The target is a CENP-V/GFA domain-containing protein from Alphaproteobacteria, possibly a single domain of it: MPKFSGSCLCGKIKLRGNGNINVSPNCHCADCRRATGAVYATMLFITEDQVEIEGTPSTFHHKSDRGSDMEKCFCSNCGSQVFGRNSSRPGILSLRAGIIDQTELINPTVNVFLSSKVTSTPINNQLPAYDKMPN

The starting binder is an antibody Fv with a heavy and a light chain: VH: EVQLVESGGGLVQPGGSLRLSCATSGYLPSILRMHWVRQAPGKGLEWVASIRVESGETNYNQRFKGRFTISLDKSKRTAYLQMNSLRAEDTAVYYCASTQRLNKHYWGQGTLVTVSS VL: DIQMTQSPSSLSASVGDRVTITCRASQSASYFFINFLHWYQQKPGKAPKVLISYVDDLQSGVPSRFSGSGSGTDFTLTISSLQPEDFATYYCQHRNVASRTFGQGTKVEIK

Co-folded model of the target and the binder:
């Protein structure tokens, strides 16, 4: 059973996890690109009971394309995005893969929102692929 | 070591009321939810109610909505189950349980509630 | 509400046997690829304890002879080599933020 840890750039927000990570999307949607400043976002999905967060993230609230309530949680000191929430997936956190210390646990399982993919972004074509979010 | 200790069980007549208590030694900020789960003699487990520690949000098994109320007193580190309009089929051992962060789960020893004339 | 049905309701087995218990959900227990299916063990006179969370994540201290698998509506608990301390009743459970539903239980008895 893997255990993992992570932090924002400045270390004021820390995360510990105790659970298996079986779901890791690469999300190519425009909201993920704008929120991260990267051409896509890699996330690790985990439930809130499997993680503990030290420090107090700031939250940006917005609506998804499907109208769900979204939260983008970040460090107000250094700007690092650390996780997100989606009201259509209650209790699931989308951890930003780049904050995780055990990089061997970062193994994307699916590409989503490929209809919004930046043309020049290479992808692993062997992963399941969806033009939007699968149901 | 986290401990959960239930109390308040006993014999009560049909139509009566009873309040169960569950005291926890756990660190409340680490506890996501407190739960009540019951088990009738010789039967399986049945979830009754849960309360989210941070927000106070409650959720109920539909079978008990309106008769049973979960609450939490943070200053006493104690969750409660108020049971009203009790019926013979409510006879069971009532367990308190907690879901803590980092995939930790704890259970009390249970308290017996007997509903009979 | 999701209903959880276990099979078999009881079984008799010998120490060393491989035991499988199945759990079927009346509708998918998956939300966005995460399966909210958990396994509990209860010994006579004792409170239940969680064995496995989220299909396959063993709780701390649970022996590796226990394993879980499945997705969607069909899930399995396996004990690869039954030990004397494993004679107990096993429950599957679906959880989400609003509800928790146990299966009816499977009693594992010594033959």
């Amino acid at each position: 059973m893997p255990k993992f840890s992570g932090s924002c750039l400045c270390g004021k927000i820390k995360l510990r996890g105790n659970g298996n990570i079986n779901v890791s999307p690469n999300c190519h949607c425009a909201d993920c690109r704008r929120a991260t400043g990267a051409v896509y976002a890699t996330m690790l999905f985990i439930t809130e009971d499997q993680v503990e967060i030290e420090g107090t993230p700031s939250t940006f609230h917005h609506k998804s394309d499907r109208g769900s309530d979204m939260e983008k949680c970040f460090c107000s000191n250094c700007g690092s995005q650390v996780f997100g929430r989606n009201s259509s997936r209650p209790g699931i956190l989308s951890l930003r893969a780049g904050i995780i210390d055990q990089t061997e646990l970062i193994n994307p399982t699916v590409n989503v929102f490929l209809s919004s993919k930046v043309t020049s972004t290479p992808i692993n074509n062997q992963l399941p692929a969806y033009d939007k979010m699968p149901n | 070591e986290v401990q959960l200790v239930e109390s308040g069980g006993g014999l009560v007549q049909p139509g009566g009321s009873l309040r169960l208590s569950c005291a926890t030694s756990g660190y409340l900020p680490s506890i996501l939810r407190m739960h009540w789960v019951r088990q009738a003699p010789g039967k399986g487990l049945e979830w009754v109610a849960s309360i989210r520690v941070e927000s106070g949000e409650t959720n109920y098994n539909q079978r008990f909505k309106g008769r049973f109320t979960i609450s939490l007193d943070k200053s006493k580190r104690t969750a409660y189950l108020q049971m009203n309009s009790l019926r013979a089929e409510d006879t069971a051992v009532y367990y308190c349980a907690s879901t803590q962060r980092l995939n930790k789960h704890y259970w009390g020893q249970g308290t017996l509630v007997t509903v009979s004339s | 509400d999701i209903q959880m049905t276990q099979s078999p309701s009881s079984l008799s087995a010998s120490v060393g046997d491989r035991v499988t218990i199945t759990c079927r959900a009346s509708q998918s227990a998956s939300y966005f690829f995460i399966n909210f299916l958990h396994w509990y063990q209860q010994k006579p006179g004792k409170a239940p304890k969680v064995l496995i969370s989220y299909v396959d994540d063993l709780q701390s201290g649970v022996p590796s002879r226990f394993s879980g698998s499945g997705s969607g509506t069909d899930f399995t608990l396996t004990i690869s080599s039954l030990q004397p301390e494993d004679f107990a009743t096993y429950y599957c459970q679906h959880r989400n933020v609003a509800s928790r539903t146990f299966g009816q239980g499977t009693k594992v008895e010594i033959k």

Numbering runs sequentially along each chain, and binder residues are marked heavy or light. Every structure and outcome here is a computed prediction, untested by experiment.

At the start, heavy R33 and R52 form salt bridges with target E48, while CDR-H3 lies against target R16 to N18, D49, V51 and E52. CDR-L2 meets target N20, T47, D49 and Q50. CDR-L1 covers a more hydrophobic surface that includes target V23, I92 and P134.

What does heavy L102N do? This CDR-H3 leucine rests against target R16, G17, N18, V51 and E52, and its backbone hydrogen-bonds to target N18 and D49. The mutant ranks far worse than the start, which remains the running best. Asparagine keeps the backbone bonds but packs only against target E52, and heavy R33 loses its salt bridge. A small polar amide probably cannot replace leucine's broad nonpolar contact.

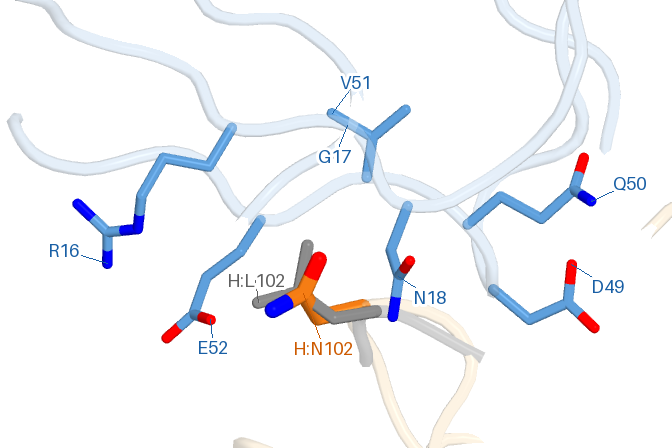
Heavy L102N, with the old side chain gray, the new one orange, and target R16 to N18 and D49 to E52 blue. These views use one predicted model apiece and draw its polar contacts as dashes; some don't hold up in repeat predictions, and the text doesn't count them.

Does light D56N matter, removing the charge from a CDR-L2 aspartate that hydrogen-bonds to target N20? The predicted effect is neutral, and aspartate stays. Asparagine makes the same bond, suggesting that this contact needs no charge.

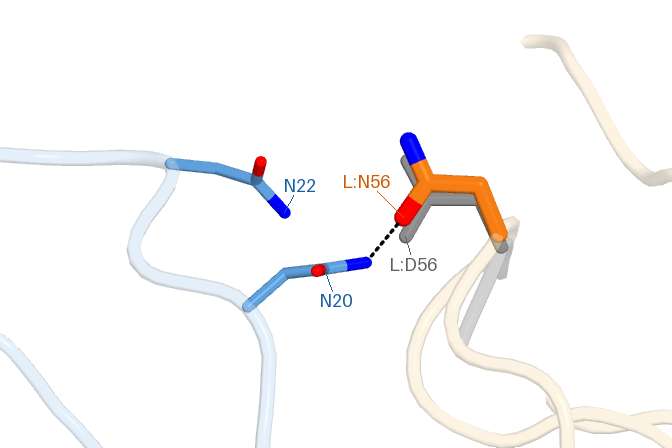
Light D56N beside target N20 and N22.

What follows from light F32A, which takes away a CDR-L1 ring lying against target R89? The mutation is predicted to improve binding and enters the running best. Alanine touches target F45 as well as R89. Next door, light Y31 gains a hydrogen bond to the backbone of target P90, and light F33 reaches target V110 and M133. Less bulk may let the whole loop settle closer.

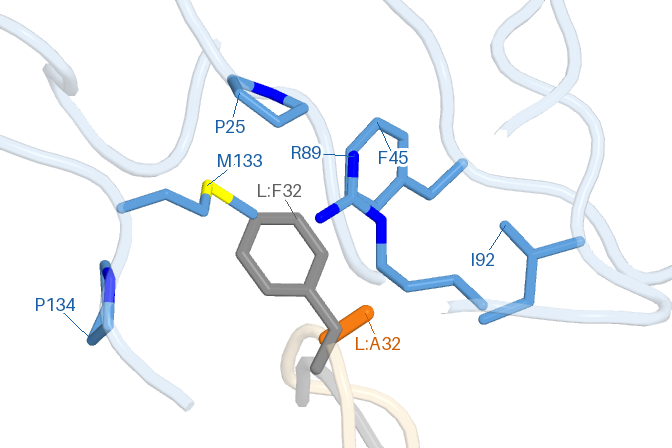
Light F32A among target P25, F45, R89, I92, M133 and P134.

How does heavy L102Y fare, putting a ring where leucine spans target R16 to N18, V51 and E52? It ranks about level with the running best and is not kept. Tyrosine preserves the backbone bonds and most of the packing, trading target V51 for P2. Compared with asparagine, it suggests that ample packing surface matters more here than exact shape.

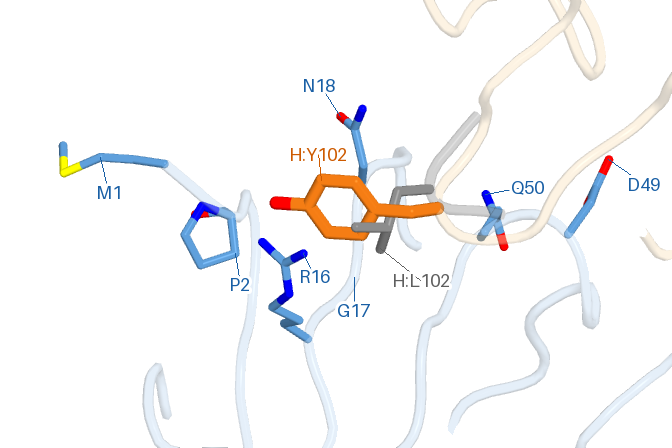
Heavy L102Y with target M1, P2, R16 to N18, D49 and Q50.

And heavy R101Y, at the neighbouring arginine that leans on target E52? Predicted binding is essentially unchanged, so arginine remains. Tyrosine adds contact with target V51, and light R95 gains a salt bridge to target D49, but these additions bring no clear benefit.

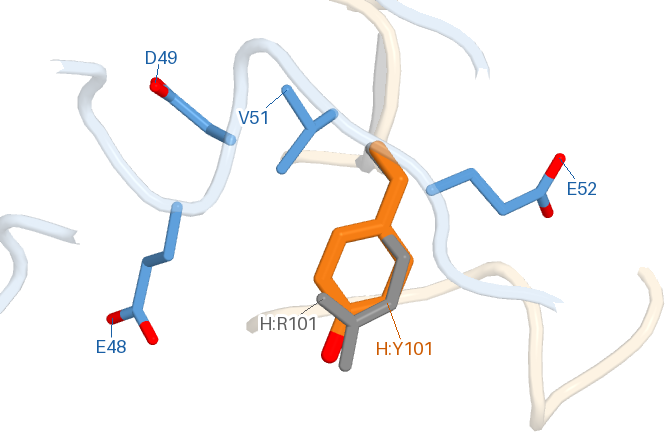
Heavy R101Y near target E48, D49, V51 and E52.

What happens when heavy L32T/L102T comes together with light Y54F? Heavy L32, in CDR-H1, touches target E48 and D49; heavy L102 covers the strands around target N18 and V51; light Y54, in CDR-L2, packs against and hydrogen-bonds to target T47 and D49. The predicted effect is strongly negative, and the mutant is dropped. It cannot be placed reliably on the target, so its contacts are unknown. Shortening the leucines and removing the hydroxyl could each contribute, but none can be singled out.

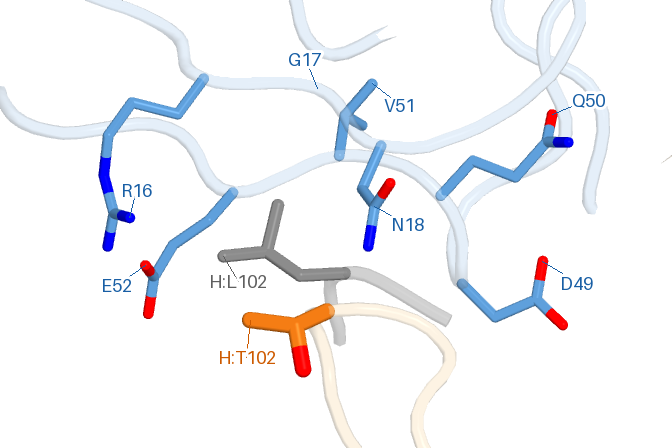
Heavy L102T, with the mutant laid onto the earlier design's pose, beside target R16 to N18 and D49 to E52.

What about heavy R101F/N103R with light D57Q? In CDR-H3, heavy R101 touches target E52, while heavy N103 touches target M1 and bonds backbone to backbone with target D49. Light D57, in CDR-L2, meets target M1, G19 and N20. The mutant ranks about the same, leaving the running best in place. Heavy R103 adds a salt bridge to target D49 and hydrogen bonds to target T47 and Q50, and heavy F101 reaches target V51. However, light Q57 retains only target N20, to which light D56 loses its bonds. Gains and losses may cancel.

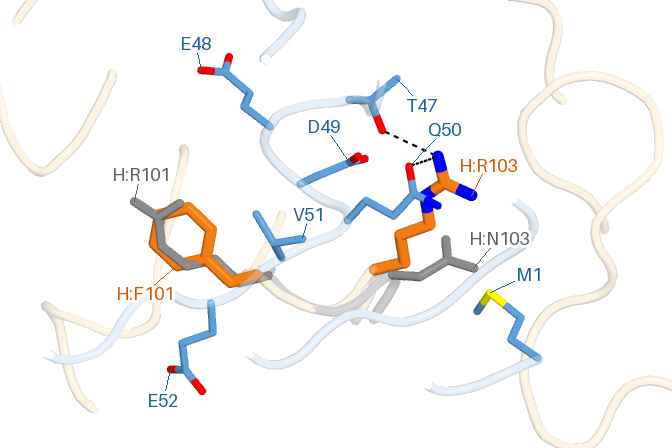
Heavy R101F/N103R with target M1 and T47 to E52.

What comes of light F33W, enlarging a CDR-L1 ring that sits among target V23, V110, V112, Y130, M133 and P134? It is expected to help, and joins light F32A in the running best. Tryptophan gives up target Y130, picks up F45 and keeps the rest, while heavy S30 gains a hydrogen bond to target E52. The larger ring probably fills this hydrophobic patch more fully.

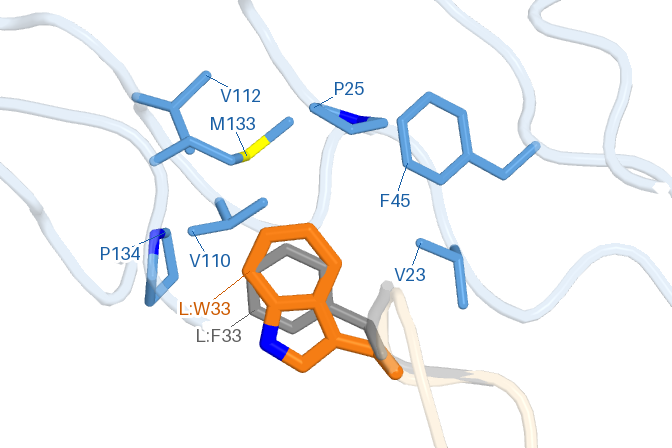
Light F33W among target V23, P25, F45, V110, V112, M133 and P134.

How does the site respond to heavy L32R/N103P with light F36L? Heavy L32 rests on target E48 and D49, heavy N103 bonds to the backbone of target D49, and light F36, in CDR-L1, lies against target T47 and I92. The combination is predicted to impair binding severely and is discarded. Heavy R32 forms a salt bridge with target E48 but sits near the like charge of target R85. Proline, which has no backbone NH, loses the bond to target D49, and light L36 only grazes target S88 and R89. Any of these could be costly, and this mutant does not separate them.

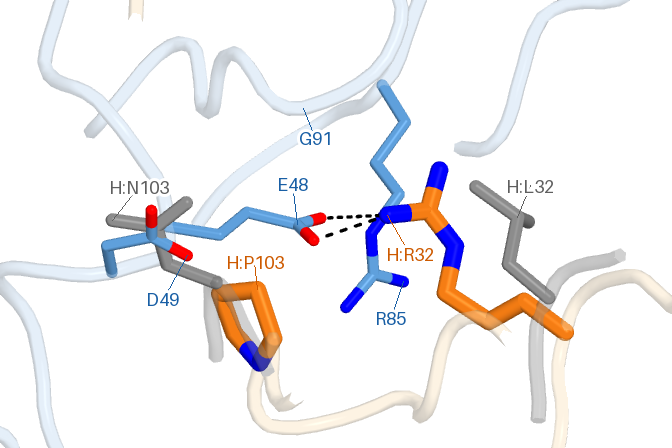
Heavy L32R/N103P, with the old binder laid onto the new pose, near target E48, D49, R85 and G91.

Where does light Y31L/D57N/R100S land? Light Y31, in CDR-L1, touches target R89, P90 and I92; light D57 meets target M1, G19 and N20; light R100, in CDR-L3, has no lasting target contact. The mutant ranks better, and all three mutations carry forward. Light N57 adds a hydrogen bond to target N20 alongside the existing one to its backbone. Light L31 keeps target R89 and I92 but releases P90, and light S100 still makes no stable contact. The added bond may help, though no mutation can take the credit alone.

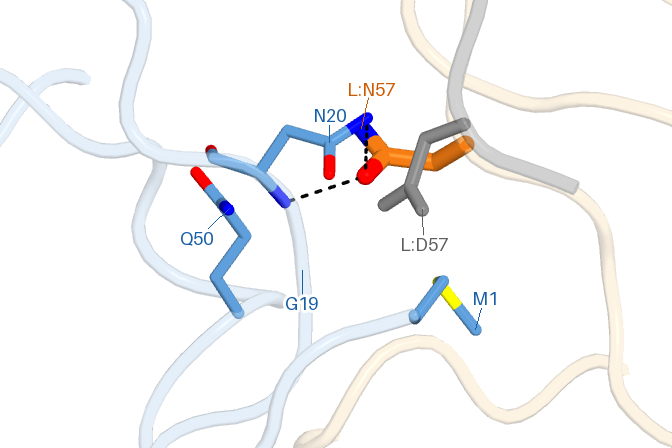
Light D57N beside target M1, G19, N20 and Q50.

What does a positive charge do in light Y54R, where tyrosine now lies on target T47 and D49 and hydrogen-bonds to the latter? The mutation is expected to hurt, so tyrosine stays. Arginine makes a salt bridge with target D49 and a hydrogen bond to target T47, but light N57 loses contact with target G19 and a bond to target N20. The new ion pair perhaps fails to repay the missing ring and the disturbance to CDR-L2.

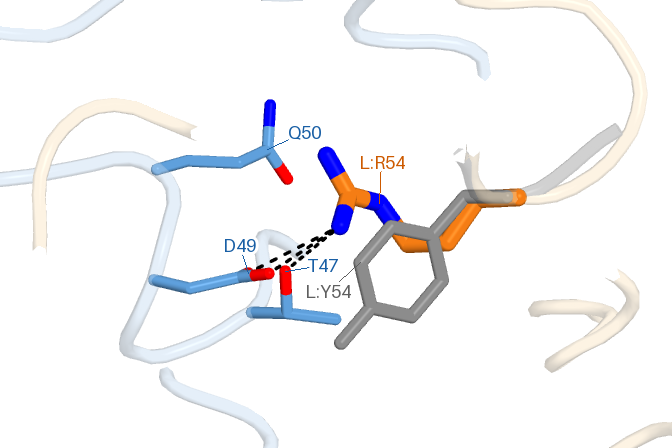
Light Y54R against target T47, D49 and Q50.

What if light A32G removes the methyl group from the alanine touching target F45 and R89? The ranking hardly moves, and alanine is retained. Glycine only brushes the target, while light L31 gains contact with target P90 and light W33 with target V112. Being small seems to matter more at this position than the methyl's own packing.

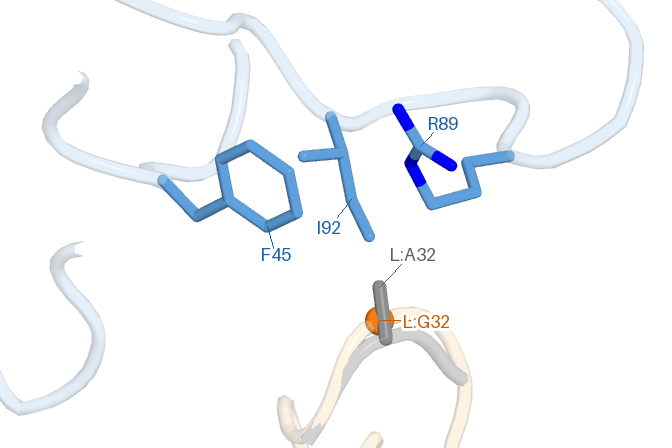
Light A32G with target F45, R89 and I92.

How does light N57L compare, replacing an amide that touches target M1 and G19 and hydrogen-bonds to target N20? It is expected to make little difference, and the running best stands. Leucine keeps target M1 and G19 but loses the bonds, while light Y54 regains a hydrogen bond to target T47 and light I34 packs against target I46 and T47. Either these gains compensate or the lost bonds contribute little.

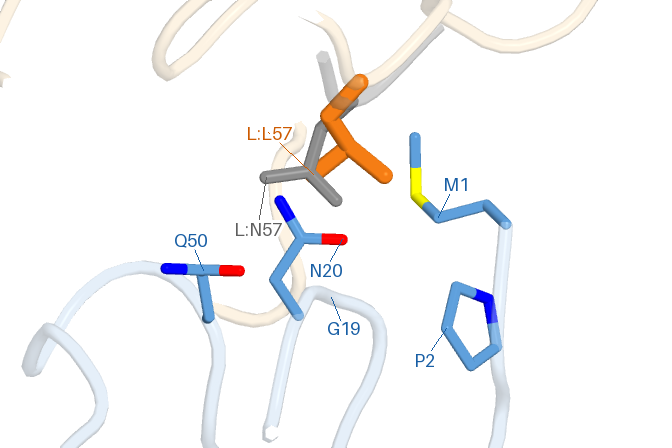
Light N57L near target M1, P2, G19, N20 and Q50.

What is the effect of light F36I, exchanging a ring that now touches only target I92 for a branched hydrophobic side chain? This mutant ranks far worse and is set aside. Isoleucine has no sustained contact with the target, and light I34 loses target V23. The ring probably supplies reach and may also support CDR-L1, since the lost contacts alone seem too modest for so large a drop.

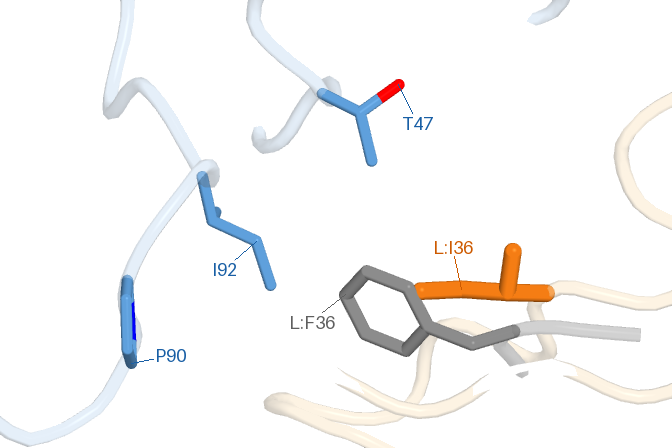
Light F36I beside target T47, P90 and I92.

Does anything shift with light L58I, at a CDR-L2 leucine that just skims target M1? The predicted effect is negligible, and leucine stays. Isoleucine skims the same residue, as might be expected of a conservative change at the rim.

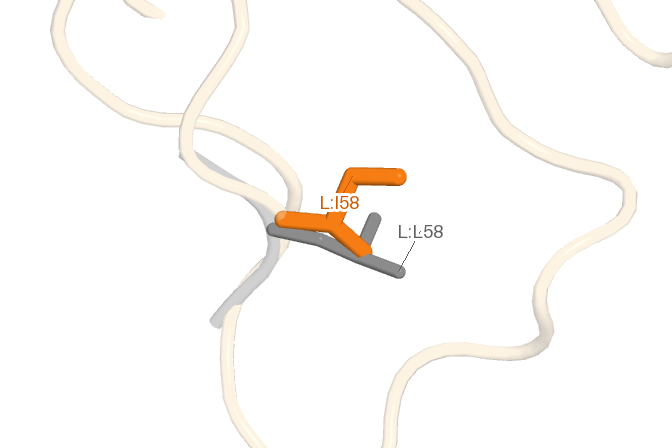
Light L58I, with no target residue close enough to be drawn.

The overall best carries light Y31L/F32A/F33W/D57N/R100S with an unchanged heavy chain, and ranks far better than the start, with a confidently predicted interface: VH: EVQLVESGGGLVQPGGSLRLSCATSGYLPSILRMHWVRQAPGKGLEWVASIRVESGETNYNQRFKGRFTISLDKSKRTAYLQMNSLRAEDTAVYYCASTQRLNKHYWGQGTLVTVSS VL: DIQMTQSPSSLSASVGDRVTITCRASQSASLAWINFLHWYQQKPGKAPKVLISYVDNLQSGVPSRFSGSGSGTDFTLTISSLQPEDFATYYCQHRNVASSTFGQGTKVEIK

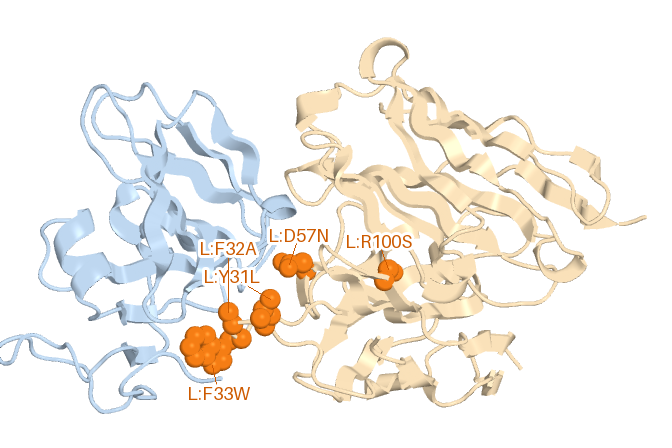
The whole final complex, with the target pale blue, the binder pale orange and the side chains that differ from the start as orange spheres.

What, then, does this target want? In CDR-L1, the predictions favor a small residue at light 32, tryptophan at light 33 for the hydrophobic patch around target V23, F45 and M133, and phenylalanine at light 36 against target I92. In CDR-H3, they favor leucine or tyrosine at heavy 102, lying across target R16 to N18, with the loop's backbone bonds to target D49 intact. Tyrosine is preferred to arginine at light 54, while heavy 101 and light 56, 57 and 58 tolerate the single mutations tried.

The predictions argue against a small polar residue at heavy 102, a bulky ring at light 32 and loss of the ring at light 36. Added salt bridges to target E48 or D49 never accompany a better ranking here, so well-fitted packing looks the more promising route to stronger predicted binding.